# A nanobody against a DUF4926 protein from Entotheonella

How do you grip a surface where greasy side chains, charged groups and exposed backbone lie side by side? Covering a leucine can pay, but burying a polar group without a partner costs energy. That was the problem posed by this site on a DUF4926 domain-containing protein from Entotheonella.

The target sequence: MMQKKPTCYDVVAVLQDVPDQGVKAGWVGTVVEVLDEDIFLVEFADTQGRTLLLPTLSGKKLLVLDALHAELTPV

The starting nanobody: QVQLQESGGGLVQPGGSLRLSCAASGSPVSKLTMGWYRQPPGKQREWVATITGRGRTYYADSVKGRFAISRDNAKNTVYLQMNDLKPEDTAVYYCNAEEGEKSSWGQGTQVTVSS

Modelled complex:
């Protein structure tokens, strides 16, 4: 299966807790910048679209969701 | 381990300006993603602004055009210039630095905007 690296504006799911940054497995966010080969700036927003957290995360802890998958399973 | 020391908070009138500083040690700010969060009285902490190691800046909608985040690599310090301050900007402001998956926070500095 082809692994997809996150790019800007990809929707991603967090695969495991990142306690130092207050991020939990199962959270869904949006990549806003690629910072390094494996480090991404990810936005997590509330239901009104306000950004709650803008952490840096390793791509090893992210799963890129396609548009159809994100619409059907909002994990 | 990155350590952060904030300064520059205080009491200011509506329409006024303040400049917050966040001095970093333990890593060059050019390797850090740094930013500011704030916690208004009785509310959740909210994101304000971020500057990445490459110098890209990001702002919450509520502060765009009024606040500016910047960086001085020689002083290893990040700044938040806050202009046209409003009572709703009253909060404790926290500096944050992230290197890879490691996150560090300052102790916070109070900004109060009041007549």
């Amino acid at each position: 299966m082809m692994q997809k690296k996150p790019t800007c504006y990809d929707v991603v799911a967090v695969l495991q807790d990142v306690p130092d940054q207050g991020v939990k497995a199962g959270w869904v966010g949006t990549v806003v910048e690629v910072l390094d080969e494996d480090i991404f700036l990810v936005e997590f927003a509330d239901t009104q679209g306000r950004t709650l957290l803008l952490p840096t995360l390793s791509g090893k802890k992210l799963l890129v969701l396609d548009a159809l998958h994100a619409e059907l399973t909002p994990v | 381990q990155v350590q952060l020391q904030e300064s520059g908070g205080g009491l200011v009138q509506p329409g006024g300006s303040l400049r917050l500083s966040c001095a970093a040690s333990g890593s060059p700010v050019s390797k850090l993603t740094m930013g500011w969060y704030r916690q208004p009285p009785g509310k959740q902490r909210e994101w304000v602004a971020t500057i990445t190691g490459r110098g890209r800046t990001y702002y919450a909608d509520s502060v765009k055009g009024r606040f500016a985040i910047s960086r001085d690599n020689a002083k290893n310090t990040v700044y938040l210039q806050m202009n046209d301050l409003k009572p709703e900007d009253t909060a404790v402001y926290y500096c944050n630095a992230e290197e890879g998956e490691k996150s560090s926070w300052g102790q916070g500095t109070q900004v109060t905007v009041s007549s």

Every structure and binding effect here came from prediction, and none was measured. Residues are numbered sequentially along each chain, not by an antibody scheme. A script chose the substitutions, and each mutant was compared with the best sequence up to that point, the working design.

## CDR2 and the target strand around Glu33

We began with Y58N in CDR2, where the tyrosine hydrogen-bonded to target Glu33 and lay against target Leu41 and Leu54. Predicted binding was reduced. Asparagine only grazed the target, probably being too short to replace the ring. New framework contacts, from Gln44 to target Leu52 and Trp47 to the target Thr51 backbone, did not compensate.

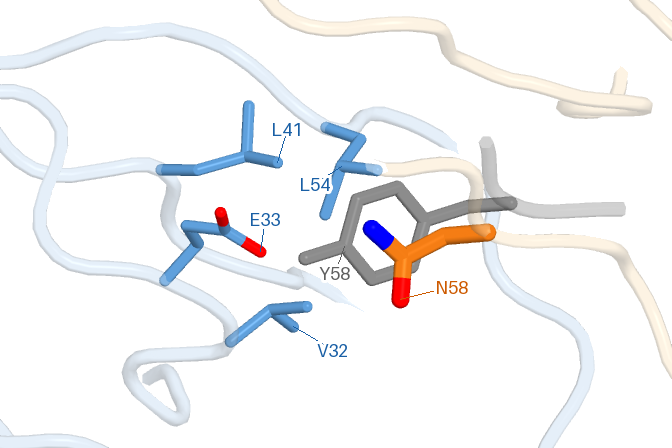
Y58N near target Val32, Glu33, Leu41 and Leu54, with the old side chain gray, the new one orange and target residues blue. In every panel, a dashed line is a polar contact in that particular model; the description keeps to bonds found in a majority of the models.

The next mutant paired Y58H, at that same tyrosine, with E98M in CDR3. Glu98 had rested on target Gln21 and Thr56, hydrogen-bonding to the latter's backbone. Predicted binding improved, and this became the working design. His58 kept the bond to target Glu33 and packed on Val32 and Leu41, while Met98 covered target Gln21, Pro55 and Thr56. Binder Glu46 also gained a salt bridge to target Arg50, Trp47 a backbone bond to target Thr51, and Glu101 a contact with target Val18. Keeping a hydrogen-bonding ring and removing a charge could each have helped, but neither was tested alone.

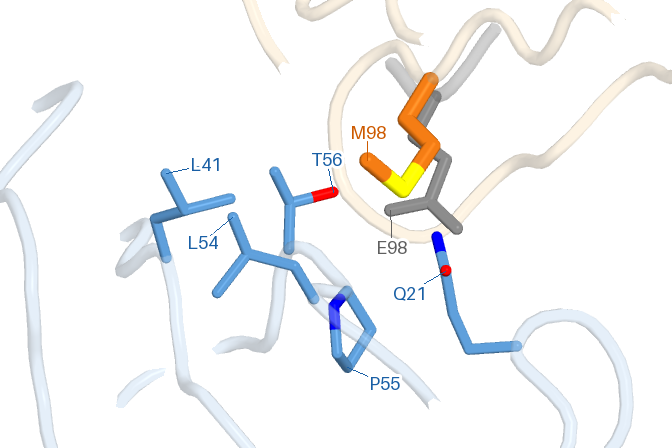
E98M with target Gln21, Leu41, Leu54, Pro55 and Thr56.

T52K changed a CDR2 threonine that hydrogen-bonded to target Glu33 and packed against it and Leu35. Predicted affinity was far lower. Lysine did form a salt bridge with Glu33, but binder Thr50, Arg56 and His58 each lost packing, and binder Lys43 came near the like-charged target Arg50. The long side chain apparently unsettled its neighbors.

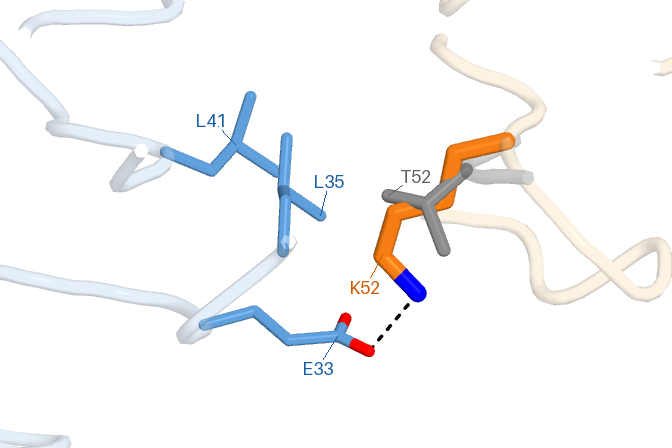
T52K with target Glu33, Leu35 and Leu41.

## CDR3 along target Gln21 and Thr56

G100S added a side chain to a glycine whose backbone hydrogen-bonded to target Thr56. The mutant was predicted to bind worse. That bond survived, so the contacts offered no explanation; perhaps the loop needed a shape that glycine adopts more easily.

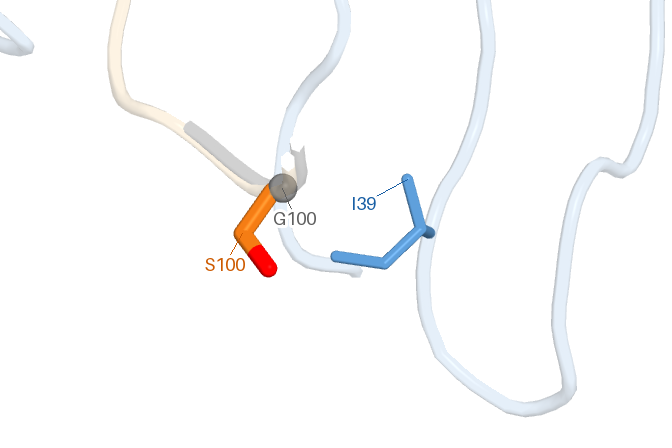
G100S with target Ile39.

Further along, S103H replaced a serine that just brushed target Asp20 and Gln21. By the model, this mutant was much less likely to bind. Histidine packed on both, but Met98 lost target Gln21 and Glu101 lost target Val18. The added bulk seemed to displace more useful contacts.

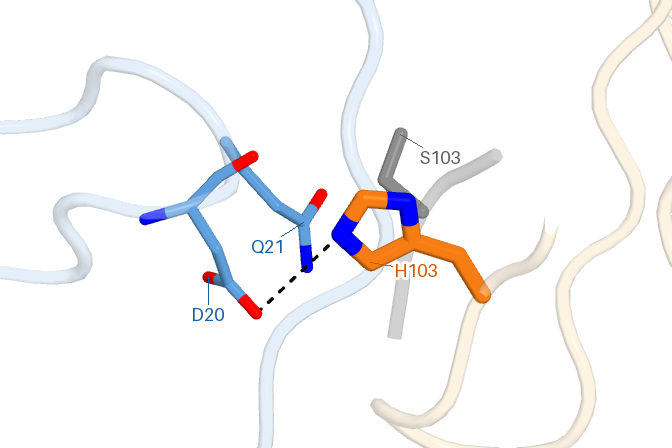
S103H with target Asp20 and Gln21.

Then came M98Q, at the methionine covering target Gln21, Pro55 and Thr56. Predicted binding was essentially unchanged, and methionine stayed. Glutamine still packed on Pro55 and Thr56, and it hydrogen-bonded to target Gln21 and the backbone of Leu54 and Thr56. Those bonds may only have repaid the cost of taking an amide out of water.

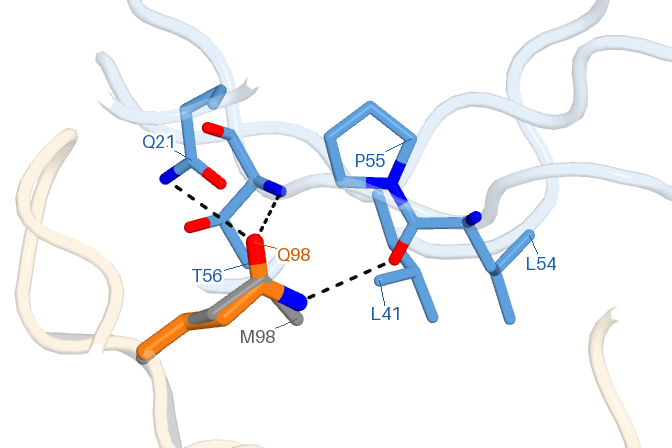
M98Q with target Gln21, Leu41, Leu54, Pro55 and Thr56.

## CDR2 beside target Leu35

T52V returned to the threonine touching target Glu33 and Leu35, exchanging its hydroxyl for a methyl. This mutant outperformed the working design in silico and replaced it. Valine packed on both residues without the hydrogen bond, binder Arg56 gained a salt bridge to Glu33, and His58 lost contact with target Leu41. A compact nonpolar group plausibly suited the leucine, leaving arginine to satisfy the acid.

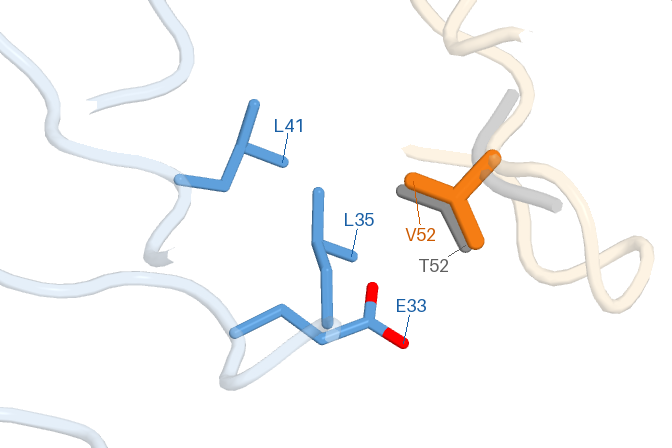
T52V with target Glu33, Leu35 and Leu41.

## CDR3 near target Ser58 and Lys61

E101T altered a well-connected residue. Glu101 packed on target Val18, Leu57, Ser58 and Lys61 and formed a salt bridge with that lysine. Its backbone bonded to target Gln21, and it also hydrogen-bonded to the Ser58 backbone. Predicted affinity was lower. Threonine kept the Gln21 bond and the Leu57 and Ser58 packing, but evidently lacked the reach and charge for the rest.

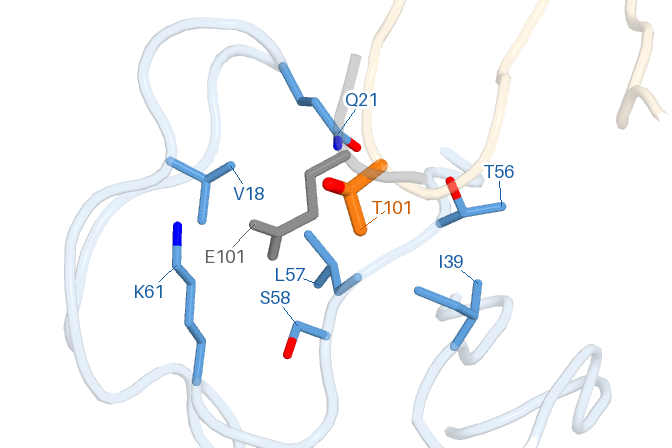
E101T with target Val18, Gln21, Ile39, Thr56, Leu57, Ser58 and Lys61.

What about E101L, a hydrocarbon in place of the same salt-bridging glutamate? Predicted binding was greatly reduced. Leucine packed on target Ile39, Leu57 and Ser58 but made none of the polar bonds. Binder Trp47 and His58 gained packing, while Thr33 lost target Thr56, and Tyr37 lost target Leu53 and its bond to the Leu54 backbone. Such distant changes suggested that the whole nanobody had shifted.

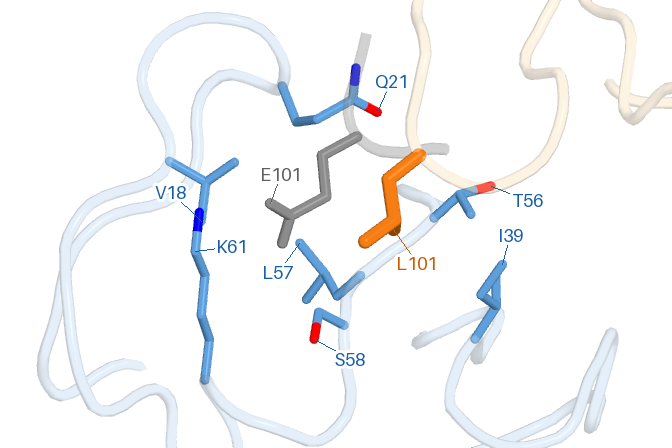
E101L with target Val18, Gln21, Ile39, Thr56, Leu57, Ser58 and Lys61.

H58K and E101I came together, replacing the histidine on target Val32 and Glu33 and the glutamate paired with target Lys61. The pair was predicted to bind far worse. Lys58 formed a salt bridge with Glu33, but binder Val52 and Arg56 stopped packing on that acid. Ile101 kept only the contacts threonine had kept. Losing the Lys61 pairing probably contributed, though the two effects could not be separated.

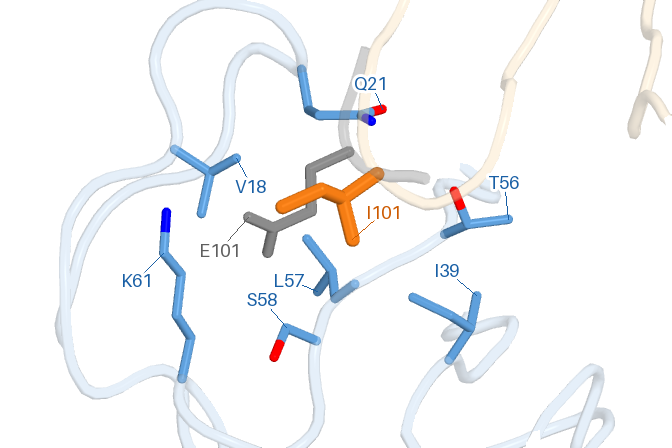
E101I with target Val18, Gln21, Ile39, Thr56, Leu57, Ser58 and Lys61.

## CDR2 and the CDR3 stretch by target Asp20

V52H with K102L changed the valine on target Glu33 and Leu35 and a lysine that skimmed target Asp20 and Gln21. This mutant underperformed in silico. His52 packed only on Leu35, and Leu102 lay against Asp20. Either a ring too bulky for its place or a hydrocarbon beside an acid could have been responsible.

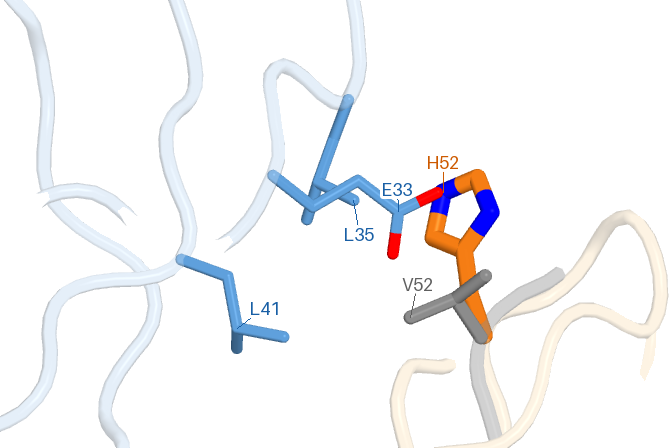
V52H with target Glu33, Leu35 and Leu41.

G100I revisited the glycine bonded to target Thr56. Again, predicted binding was reduced. Isoleucine reached target Ile39, but the Thr56 bond disappeared, as did the backbone bond from Glu101 to target Gln21. Taken with the serine result, this suggested that the loop sat best with no side chain here.

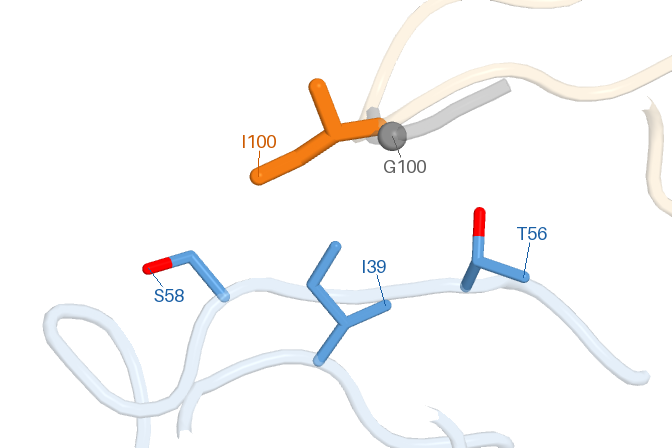
G100I with target Ile39, Thr56 and Ser58.

E101D with S103N shortened the acid that reached target Lys61 and enlarged the serine at the edge of target Asp20 and Gln21. Predicted affinity fell steeply. Asn103 packed on both and bonded to the Asp20 backbone, while Asp101 hardly touched the target. Negative charge alone seemed insufficient, although the asparagine may also have crowded the loop.

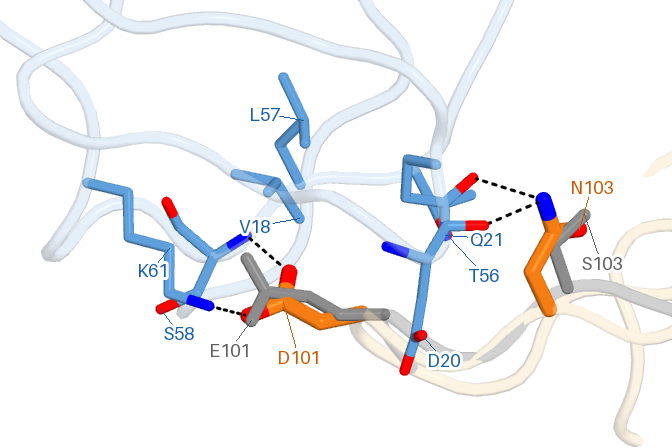
E101D and S103N with target Val18, Asp20, Gln21, Thr56, Leu57, Ser58 and Lys61.

E101S with S103D replaced the same well-connected glutamate and lightly touching serine. The model made this mutant far less likely to bind. It gave no reliable placement for the new residues, so their contacts could not be read. Removing the partner of target Lys61 and placing an acid near target Asp20 were both plausible liabilities.

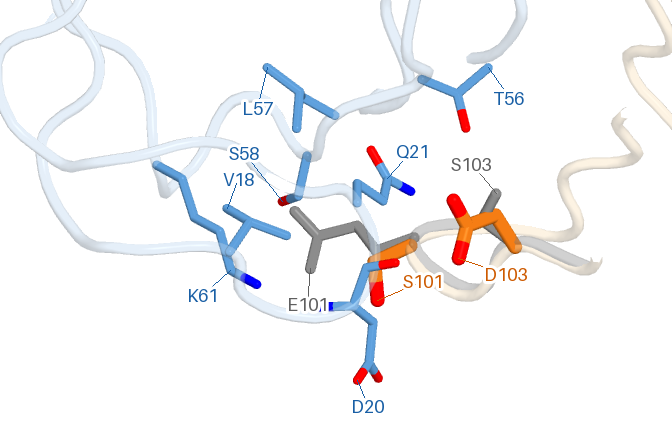
E101S and S103D with target Val18, Asp20, Gln21, Thr56, Leu57, Ser58 and Lys61.

## CDR1 and the rim of the interface

In CDR1, T33H replaced a threonine that rested on target Thr56. Predicted affinity was higher, and the substitution joined the working design. Histidine kept Thr56 and also reached target Leu35, though binder Val52 no longer packed on target Glu33. The ring apparently spanned a gap that threonine could not.

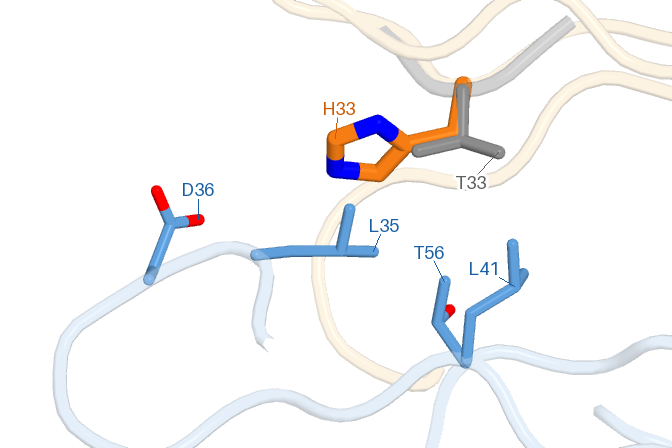
T33H with target Leu35, Asp36, Leu41 and Thr56.

S103L addressed the CDR3 serine, which by now packed on target Gln21. The mutant was predicted to bind much worse. Leucine also touched Gln21, but His33 left target Thr56 and bonded to target Asp36, while Tyr37 and Gln44 lost their packing on target Leu53 and Leu52. As with histidine here, bulk seemed to disturb contacts elsewhere.

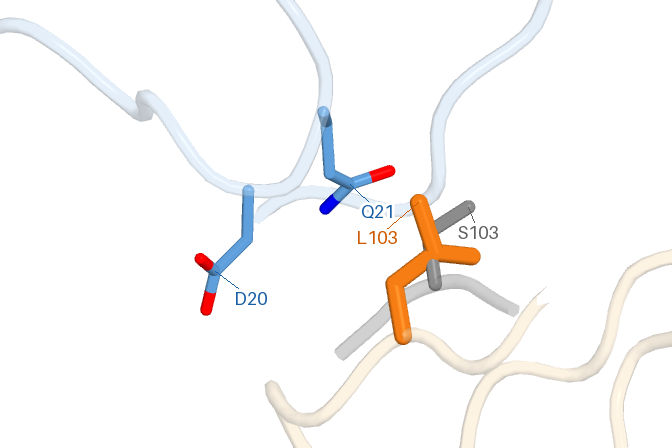
S103L with target Asp20 and Gln21.

S103A simply removed the hydroxyl from that serine beside target Gln21. Predicted binding held about level, and serine was retained. Alanine scarcely touched target Asp20 and Gln21, suggesting that small size mattered more than the hydroxyl.

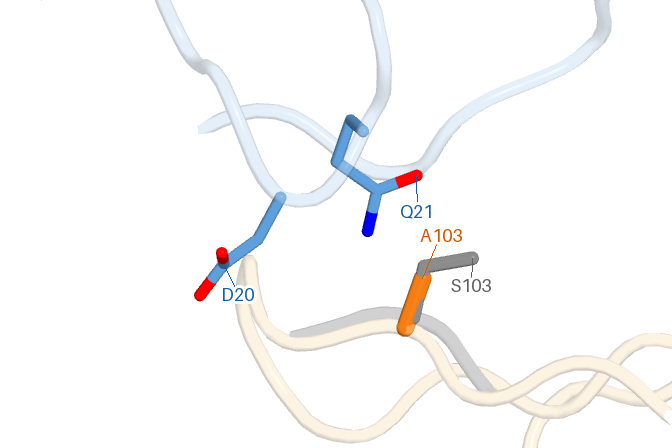
S103A with target Asp20 and Gln21.

Back in CDR2, T50V changed a threonine now only glancing off target Leu54. It performed about the same in silico and was not adopted. Valine packed on the leucine, but presumably buried too little extra surface to matter.

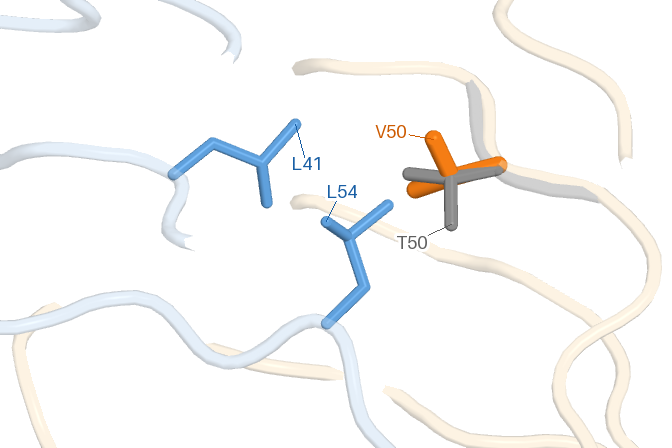
T50V with target Leu41 and Leu54.

R54Q replaced a CDR2 arginine that had only faint contact with target Leu35. Predicted affinity was about the same, so arginine remained. Glutamine hydrogen-bonded to the Leu35 backbone, perhaps at a spot where water served equally well.

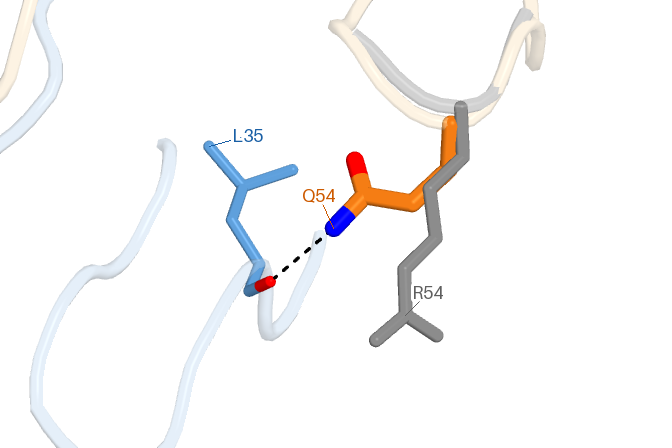
R54Q with target Leu35.

## The interface as a whole

The best design carried T33H, T52V, Y58H and E98M. It was predicted to bind far better than the starting nanobody, and its modelled interface was a confident one.

Its sequence: QVQLQESGGGLVQPGGSLRLSCAASGSPVSKLHMGWYRQPPGKQREWVATIVGRGRTHYADSVKGRFAISRDNAKNTVYLQMNDLKPEDTAVYYCNAMEGEKSSWGQGTQVTVSS

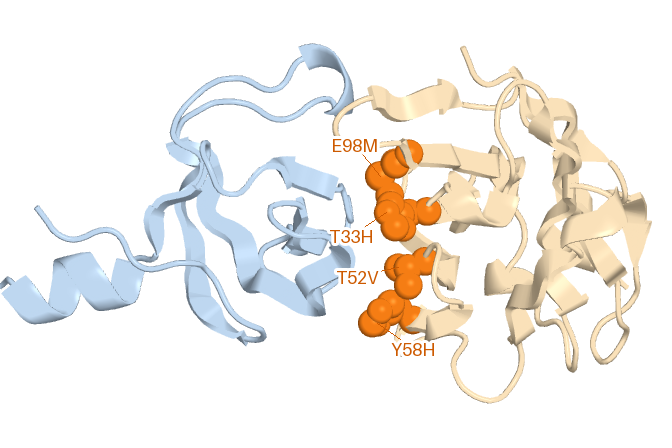
The final complex, with the target pale blue, the binder pale orange and side chains that differ from the start as orange spheres.

So what did this target want? In CDR3, the predictions favored glutamate at binder position 101, long enough and suitably charged to pair with target Lys61. They favored glycine at 100, a small serine or alanine at 103, and a long neutral methionine or glutamine at 98, over target Pro55 and Thr56.

In the other loops, they favored histidine at 33, spanning target Leu35 and Thr56, and compact, nonpolar valine at 52. Target Glu33 was served by Arg56 and a hydrogen-bonding ring at 58. Binder positions 50 and 54 tolerated the alternatives tried. The framework, never substituted, held the target loop from Arg50 to Leu54 through Tyr37, Gln44, Glu46 and Trp47.

The predictions argued against replacing Glu101, adding a side chain at 100, bulk at 103, lysine at 52 and asparagine at 58. Above all, they favored new contacts that left most of the surrounding interface in place.